# Tuning a minibinder against a Fido domain, step by step

The target, a Fido domain-containing protein from unclassified Candidatus Naiadarchaeales: MKFGLKKGDVLEINRALGGNLRSESSLDFAFTAAAEKSDRRKLALLWRAILIDHPFDDANKRTVAAITRLYAQAKGLKIEPNRLAKEILNVSKNNIHDLKTVERRIKYATTGN

The starting design, a 74-residue minibinder: MIKEIIEEILKKYDADKSERTFAATMALKNIKNIFKENDPDSISYKEIKEKLEKDIEFWAQVAKVLKELDGDDN

Predicted structure:
């Protein structure tokens, strides 16, 4: 199943969580770079754009958690909430820019047991 | 009706306003997905409530871990 997430969907989720868009540039780059990529690569670009560049003034991590659950639902994957939160914090705190590494963190977070 | 179910479920969690807003928002978004996957005329109130309880538990746990390991979200 395909993961179909548009920029407007990300903004809507963050707005509902009490955040506001501070700068569009990281999200615009991520969506442009995501064209024709795998769904996991698309999500990795969004993880990086949001967790490291902080396009929102609030709820950046929670926004990433929300879009990752949507990805998991679209792919029929299960996620464990502790693991999801810990992997989000791992990428954020360590400023992990390498997309292959971010993809592995996403895979681990969405390999629910 | 759906907001009332969500509010009832959230009463059992000792969560701050931000955490409750997070869980409620995600639960409301998930209800649309539930109705895409199930005929609204065939899914029971009990089934809807059970799905929402699982979803709220998931989001409450995510919020709890984020708060415990990182403090308040920015």
């Amino acid at each position: 199943m395909k993961f179909g997430l548009k920029k407007g969907d990300v903004l809507e989720i963050n707005r509902a969580l009490g955040g506001n868009l501070r700068s569009e540039s990281s999200l615009d780059f991520a969506f442009t770079a995501a064209a024709e990529k795998s769904d996991r690569r698309k999500l990795a670009l969004l993880w990086r754009a949001i967790l490291i560049d902080h396009p929102f003034d609030d709820a950046n991590k929670r926004t990433v958690a929300a879009i990752t659950r949507l990805y998991a639902q679209a792919k029929g994957l299960k996620i464990e909430p502790n693991r999801l939160a810990k992997e989000i914090l791992n990428v954020s705190k360590n400023n992990i820019h390498d997309l292959k590494t971010v993809e592995r963190r996403i895979k681990y977070a969405t390999t629910g047991n | 009706m759906i907001k009332e179910i969500i509010e009832e479920i959230l009463k059992k969690y000792d969560a701050d306003k931000s955490e409750r807003t997070f869980a409620a928002t995600m639960a409301l978004k998930n209800i649309k997905n539930i109705f895409k996957e199930n005929d609204p005329d065939s899914i029971s109130y009990k089934e809807i409530k059970e799905k929402l309880e699982k979803d709220i538990e998931f989001w409450a746990q995510v919020a709890k871990v984020l708060k415990e390991l990182d403090g308040d979200d920015n």

The site is mostly helical. The binder's second helix lies against target A16, L17, R62 and A66, while its third runs from target R69 past P81 and A85 to L89 and K93. Binder D55 forms a salt bridge with target R69, and binder D70 and D73 pair with target K61.

Every structure and change in binding here comes from computation, with nothing measured at the bench. Each step mutates the running best, initially the starting design, and is compared with it.

## 1. F22→L + L66→K

Q: Is the binder predicted to bind better with F22→L + L66→K?

A: No, worse, and no reliable pose emerges. Binder F22 originally rests on target L17 and R62, and binder L66 on target K61, A85 and L89. Losing an aromatic ring could hurt, as could placing a positive charge in a greasy spot beside a target lysine, but this pair cannot separate the two effects.

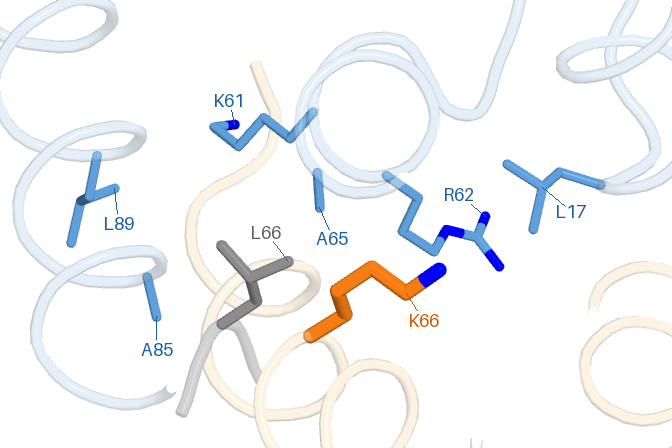
L66→K near target K61, A85 and L89, with the old side chain gray, the new one orange and target residues blue. In every panel, a dashed line is a polar contact in that particular model; the text follows the consensus of the predictions, so the two can differ.

## 2. L66→Q

Q: True or false: L66→Q makes for a weaker predicted binder.

A: True, it comes out weaker, and its placement is uncertain. Glutamine is uncharged and close to leucine in size, which suggests that polarity alone is unwelcome against target A85 and L89.

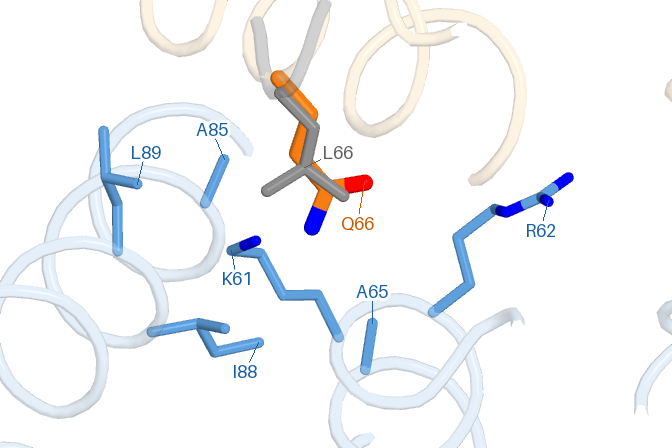
L66→Q among target K61, A85, I88 and L89.

## 3. D55→N + V62→A

Q: What does D55→N + V62→A do to the modelled interaction?

A: It loosens it, leaving no trustworthy pose. Asparagine lacks the charge behind binder D55's salt bridge to target R69, and alanine offers less surface than binder V62 to target P81. Either loss could be responsible.

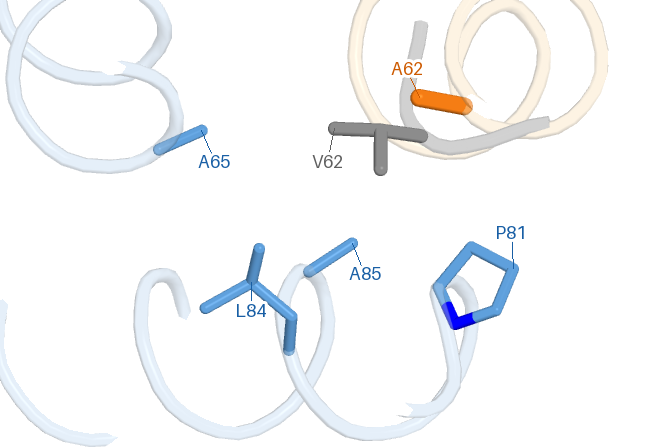
V62→A, with the variant laid onto the earlier design's pose, near target P81, L84 and A85.

## 4. L66→V + D70→L

Q: If L66→V + D70→L went into the binder, would the predicted complex be more or less stable?

A: Less stable, with no clear binding arrangement. Valine shortens the binder's reach toward target A85 and L89, while leucine cannot keep binder D70's salt bridge to target K61. The cost can't be assigned to either mutation.

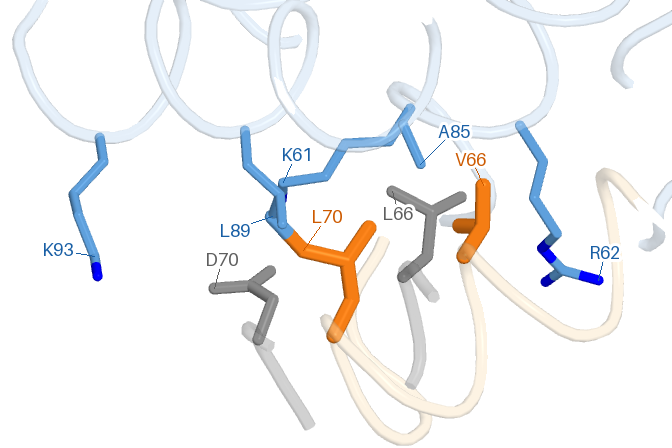
L66→V + D70→L beside target K61, A85, L89 and K93.

## 5. F58→Y

Q: Does F58→Y favor or disfavor binding in the prediction?

A: It disfavors binding, and the pose becomes unreliable. Binder F58, on the third helix, sits against target R69, I79, P81 and L84. Tyrosine adds only a hydroxyl, so this largely nonpolar patch may lack the room or a hydrogen-bond partner for it.

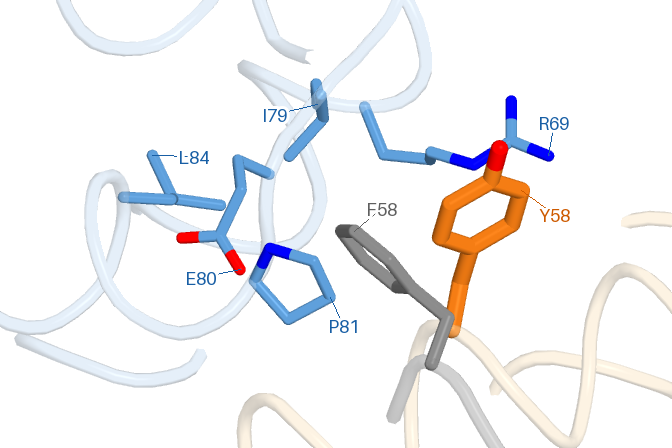
F58→Y beside target R69, I79, P81 and L84.

## 6. L66→F

Q: Is L66→F expected to disrupt association with the target?

A: No, it is predicted to promote association greatly. Phenylalanine keeps leucine's contacts with target K61, A85 and L89 and also reaches target R62 and I88. The larger ring seems to fill a hollow lined by hydrophobic residues and the carbon stems of lysine and arginine. This variant becomes the running best.

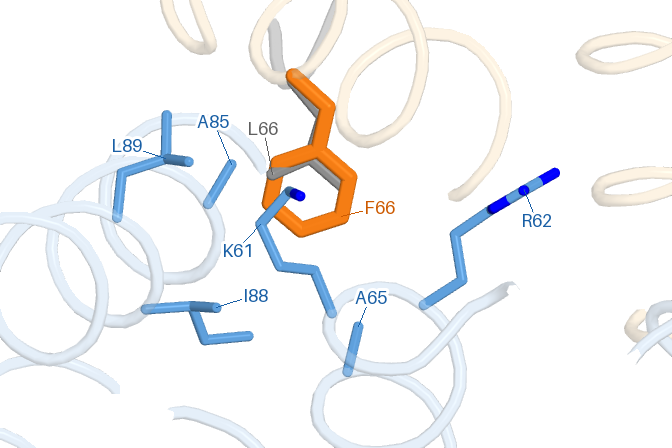
L66→F among target K61, R62, A85, I88 and L89.

## 7. D70→S

Q: Does the binder bind better in the model with D70→S?

A: No, about the same. Binder D70 pairs with target K61 and touches target L89, whereas serine only grazes them. Nearby binder D72 picks up a salt bridge to that same lysine, which may cover the loss. The running best keeps D70.

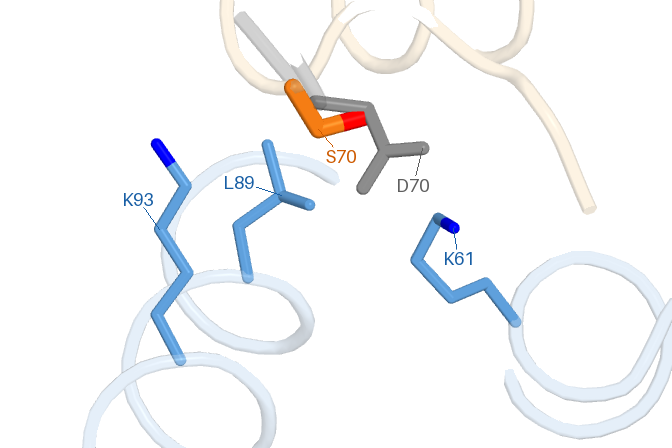
D70→S near target K61, L89 and K93.

## 8. T25→I + F58→H

Q: True or false: T25→I + F58→H weakens predicted binding.

A: True, and by a lot; the binder can no longer be placed with confidence. Isoleucine adds bulk where binder T25 meets target A16 and L17, and histidine puts a smaller, polar ring where binder F58 meets target I79, P81 and L84. Histidine is a plausible culprit given step 5, but neither mutation is tested alone.

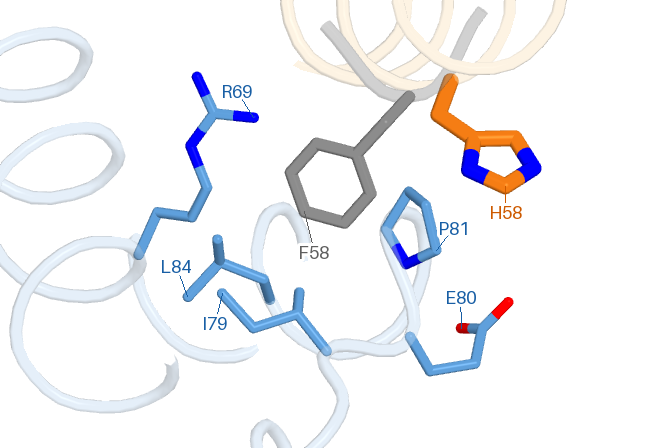
F58→H beside target R69, I79, P81 and L84.

## 9. F58→Y

Q: With F66 now in the binder, what does F58→Y do to the predicted interaction?

A: It loosens it sharply. Phenylalanine lies against target R69, I79, E80, P81 and L84, but tyrosine holds on to P81 alone. The hydroxyl apparently keeps the ring from settling into this patch, even with better packing farther along the helix.

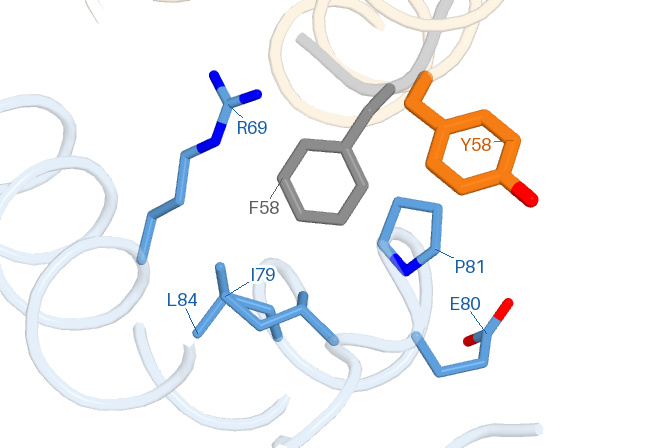
F58→Y with target R69, I79, E80, P81 and L84.

## 10. F66→A

Q: Would F66→A make the modelled complex more or less stable?

A: Far less stable, and no dependable pose remains. A methyl group cannot span the space that the binder's ring occupies between target K61, R62, A85, I88 and L89. Being nonpolar is evidently not enough here.

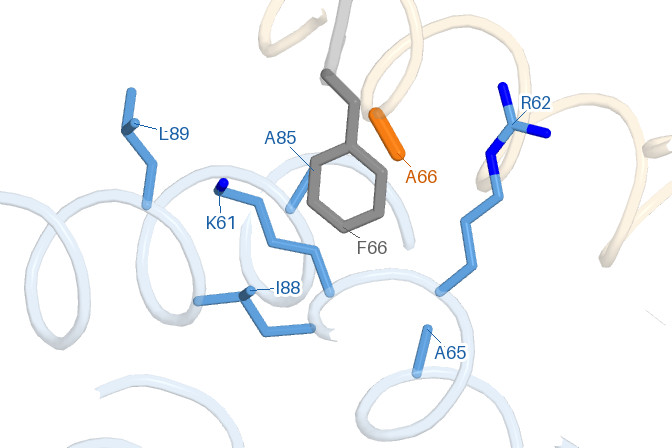
F66→A among target K61, R62, A85, I88 and L89.

## 11. T25→V

Q: Is T25→V predicted to favor or disfavor binding?

A: It favors binding. Valine swaps threonine's hydroxyl for a methyl and keeps the contacts with target A16 and L17, probably a better match for that nonpolar pair. Elsewhere, binder M26 and N30 come into contact with target R69, M26 adding a backbone hydrogen bond, while binder W59 loses touch with target A66. V25 joins the running best.

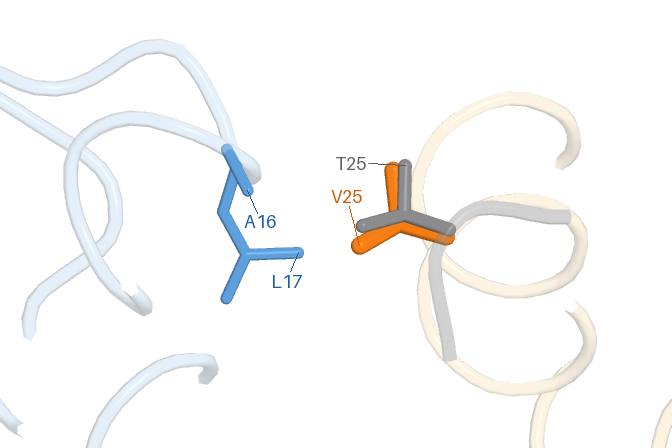
T25→V against target A16 and L17.

## 12. D73→I + N74→D

Q: Does D73→I + N74→D disrupt the computed association?

A: No, it promotes it. In the binder's tail, D73 by now only brushes the target, whereas isoleucine rests on target R62 and makes a backbone hydrogen bond to it. Binder N74 hydrogen-bonds to the backbone of target D57 and N60; aspartate instead bonds backbone to backbone along target A59 to R62, despite the like charge of target D58 nearby. Binder D72 also gains a salt bridge to target K61.

The tail appears better anchored, though this step can't say which mutation is responsible. Both are carried forward.

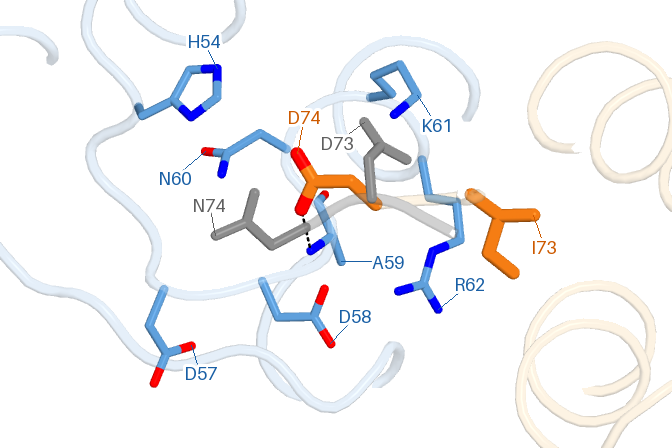
D73→I + N74→D beside target D58, A59, N60, K61 and R62.

## 13. W59→Y

Q: Is predicted binding better with W59→Y?

A: No, it is much worse. Binder W59, on the third helix, covers target A65, R69, I79 and L84, and tyrosine retains only R69. Binder M26 and N30 also lose their hold on that arginine. New contacts, including a salt bridge from binder K29 to target E12, don't compensate, so tryptophan's broad double ring seems to matter.

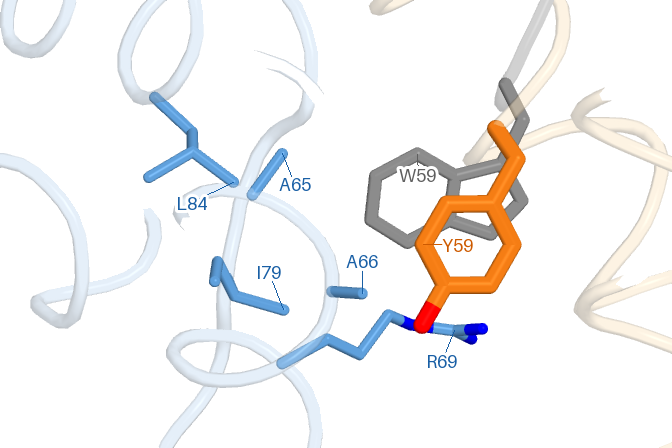
W59→Y near target A65, R69, I79 and L84.

## 14. A60→L

Q: True or false: A60→L is expected to weaken binding.

A: False, predicted binding becomes stronger. Neither alanine nor leucine makes lasting contact with the target from this spot on the third helix, so the contacts don't explain the gain. Leucine might steady the binder's own fold, but that is a guess. L60 enters the running best.

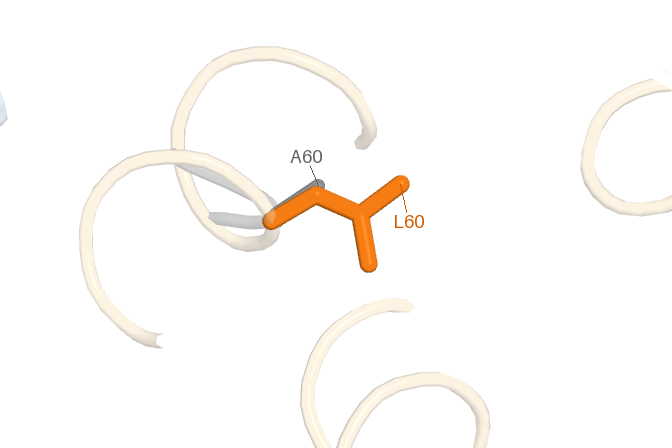
A60→L, with no target residue close enough to be drawn.

## 15. D74→N

Q: What does D74→N do to the interaction in the model?

A: Nothing notable; it holds. Restoring asparagine removes the like-charge pairing with target D58 and keeps backbone bonds to target A59, N60 and K61, though the one to target R62 goes. This hints that D73→I supplied most of the gain in step 12. The running best keeps D74.

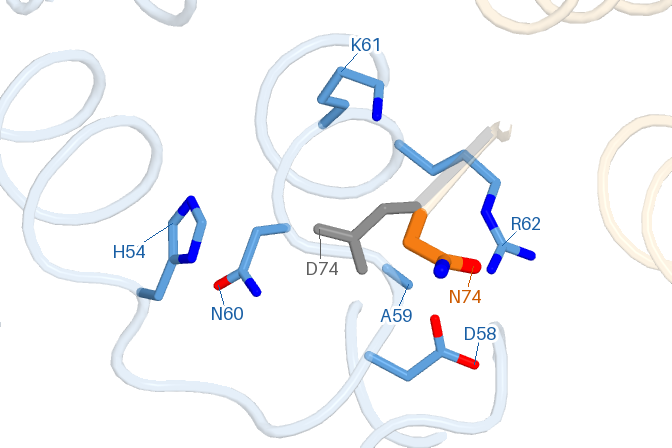
D74→N beside target D58, A59, N60 and K61.

## 16. D74→E

Q: With D74→E, would the predicted complex be more or less stable?

A: About equally stable. Glutamate still sits near the negative charge of target D58, and its backbone still bonds to target A59, N60 and K61. The binder's terminal residue seems to work mainly through its backbone, which would explain why all three side chains are tolerated. D74 stays.

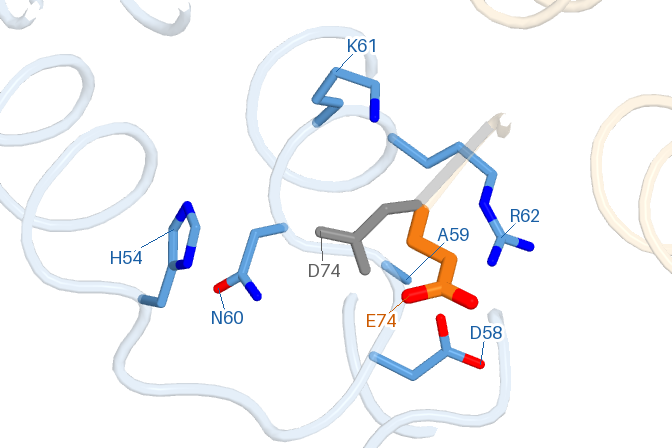
D74→E beside target D58, A59, N60 and K61.

## 17. F66→V

Q: Does F66→V favor or disfavor modelled binding?

A: It strongly disfavors it. Valine reaches only target A85, giving up the ring's contacts with target K61, R62, I88 and L89. The effect spreads, as binder F22 leaves target L17 and binder F58 leaves target E80 and L84. The large side chain at binder position 66 appears to help seat both helices.

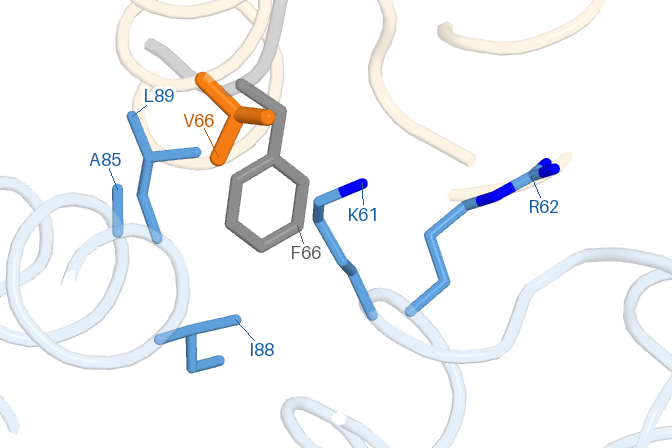
F66→V among target K61, R62, A85, I88 and L89.

## 18. K29→R

Q: Is K29→R predicted to disrupt association?

A: No, association is essentially unaffected. On the second helix, binder K29 leans on target I13, while arginine forms a salt bridge with target E12 instead. The trade seems even, perhaps because surface ion pairs compete with water. K29 is retained.

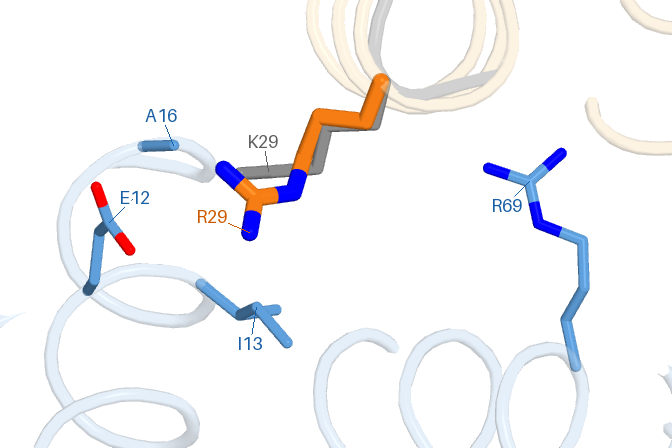
K29→R near target E12 and I13.

## 19. N30→V

Q: Is the binder expected to bind better with N30→V?

A: No, worse. Binder N30 sits against target R69 and hydrogen-bonds to target Q73; valine cannot make that bond and hardly reaches the arginine. Binder M26, K29 and W59 lose contacts with target R69, I13 and I79, respectively. This edge of the site seems to prefer a polar partner, and N30 stays.

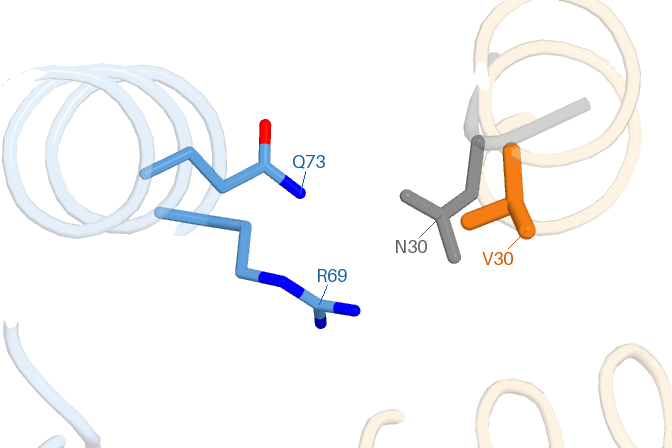
N30→V beside target R69 and Q73.

## What this target wants

The best design overall is the one from step 14, carrying T25→V + A60→L + L66→F + D73→I + N74→D. It has a confidently modelled interface and is predicted to bind far better than the starting design.

Its sequence: MIKEIIEEILKKYDADKSERTFAAVMALKNIKNIFKENDPDSISYKEIKEKLEKDIEFWLQVAKVFKELDGDID

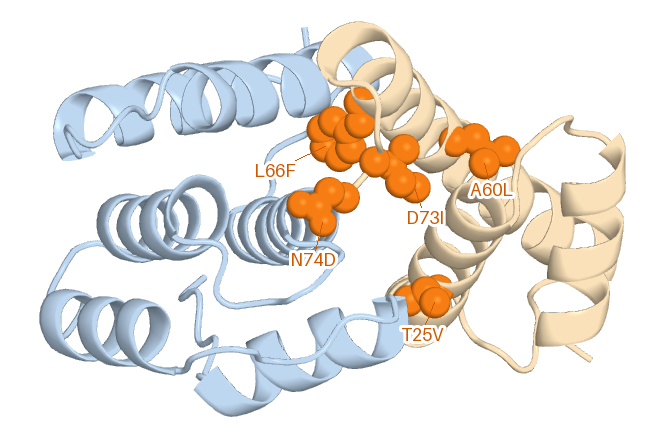
The whole final complex, with the target pale blue, the binder pale orange and side chains that differ from the start as orange spheres.

Above all, the predictions favor large aromatic side chains on the binder's third helix. Binder position 66 does best with phenylalanine, reaching from target K61 and R62 to I88 and L89, and smaller or polar residues are best avoided. Binder F58 and W59 cover the patch around target I79 and L84, where even tyrosine is a poor substitute for either.

On the second helix, the predictions favor nonpolar valine at binder position 25, facing target A16 and L17, and hydrogen-bonding asparagine at 30, facing target Q73. They also favor isoleucine at binder position 73, against target R62, and leucine at 60, for reasons that remain unclear. Binder F22, D55 and V62 are sensible to keep, though they were changed only in pairs.

Charged positions at the rim look more forgiving. Binder positions 29, 70 and 74 accept the substitutions tried singly, and trading a packing contact for a salt bridge or relieving a like-charge pairing brings no predicted gain there.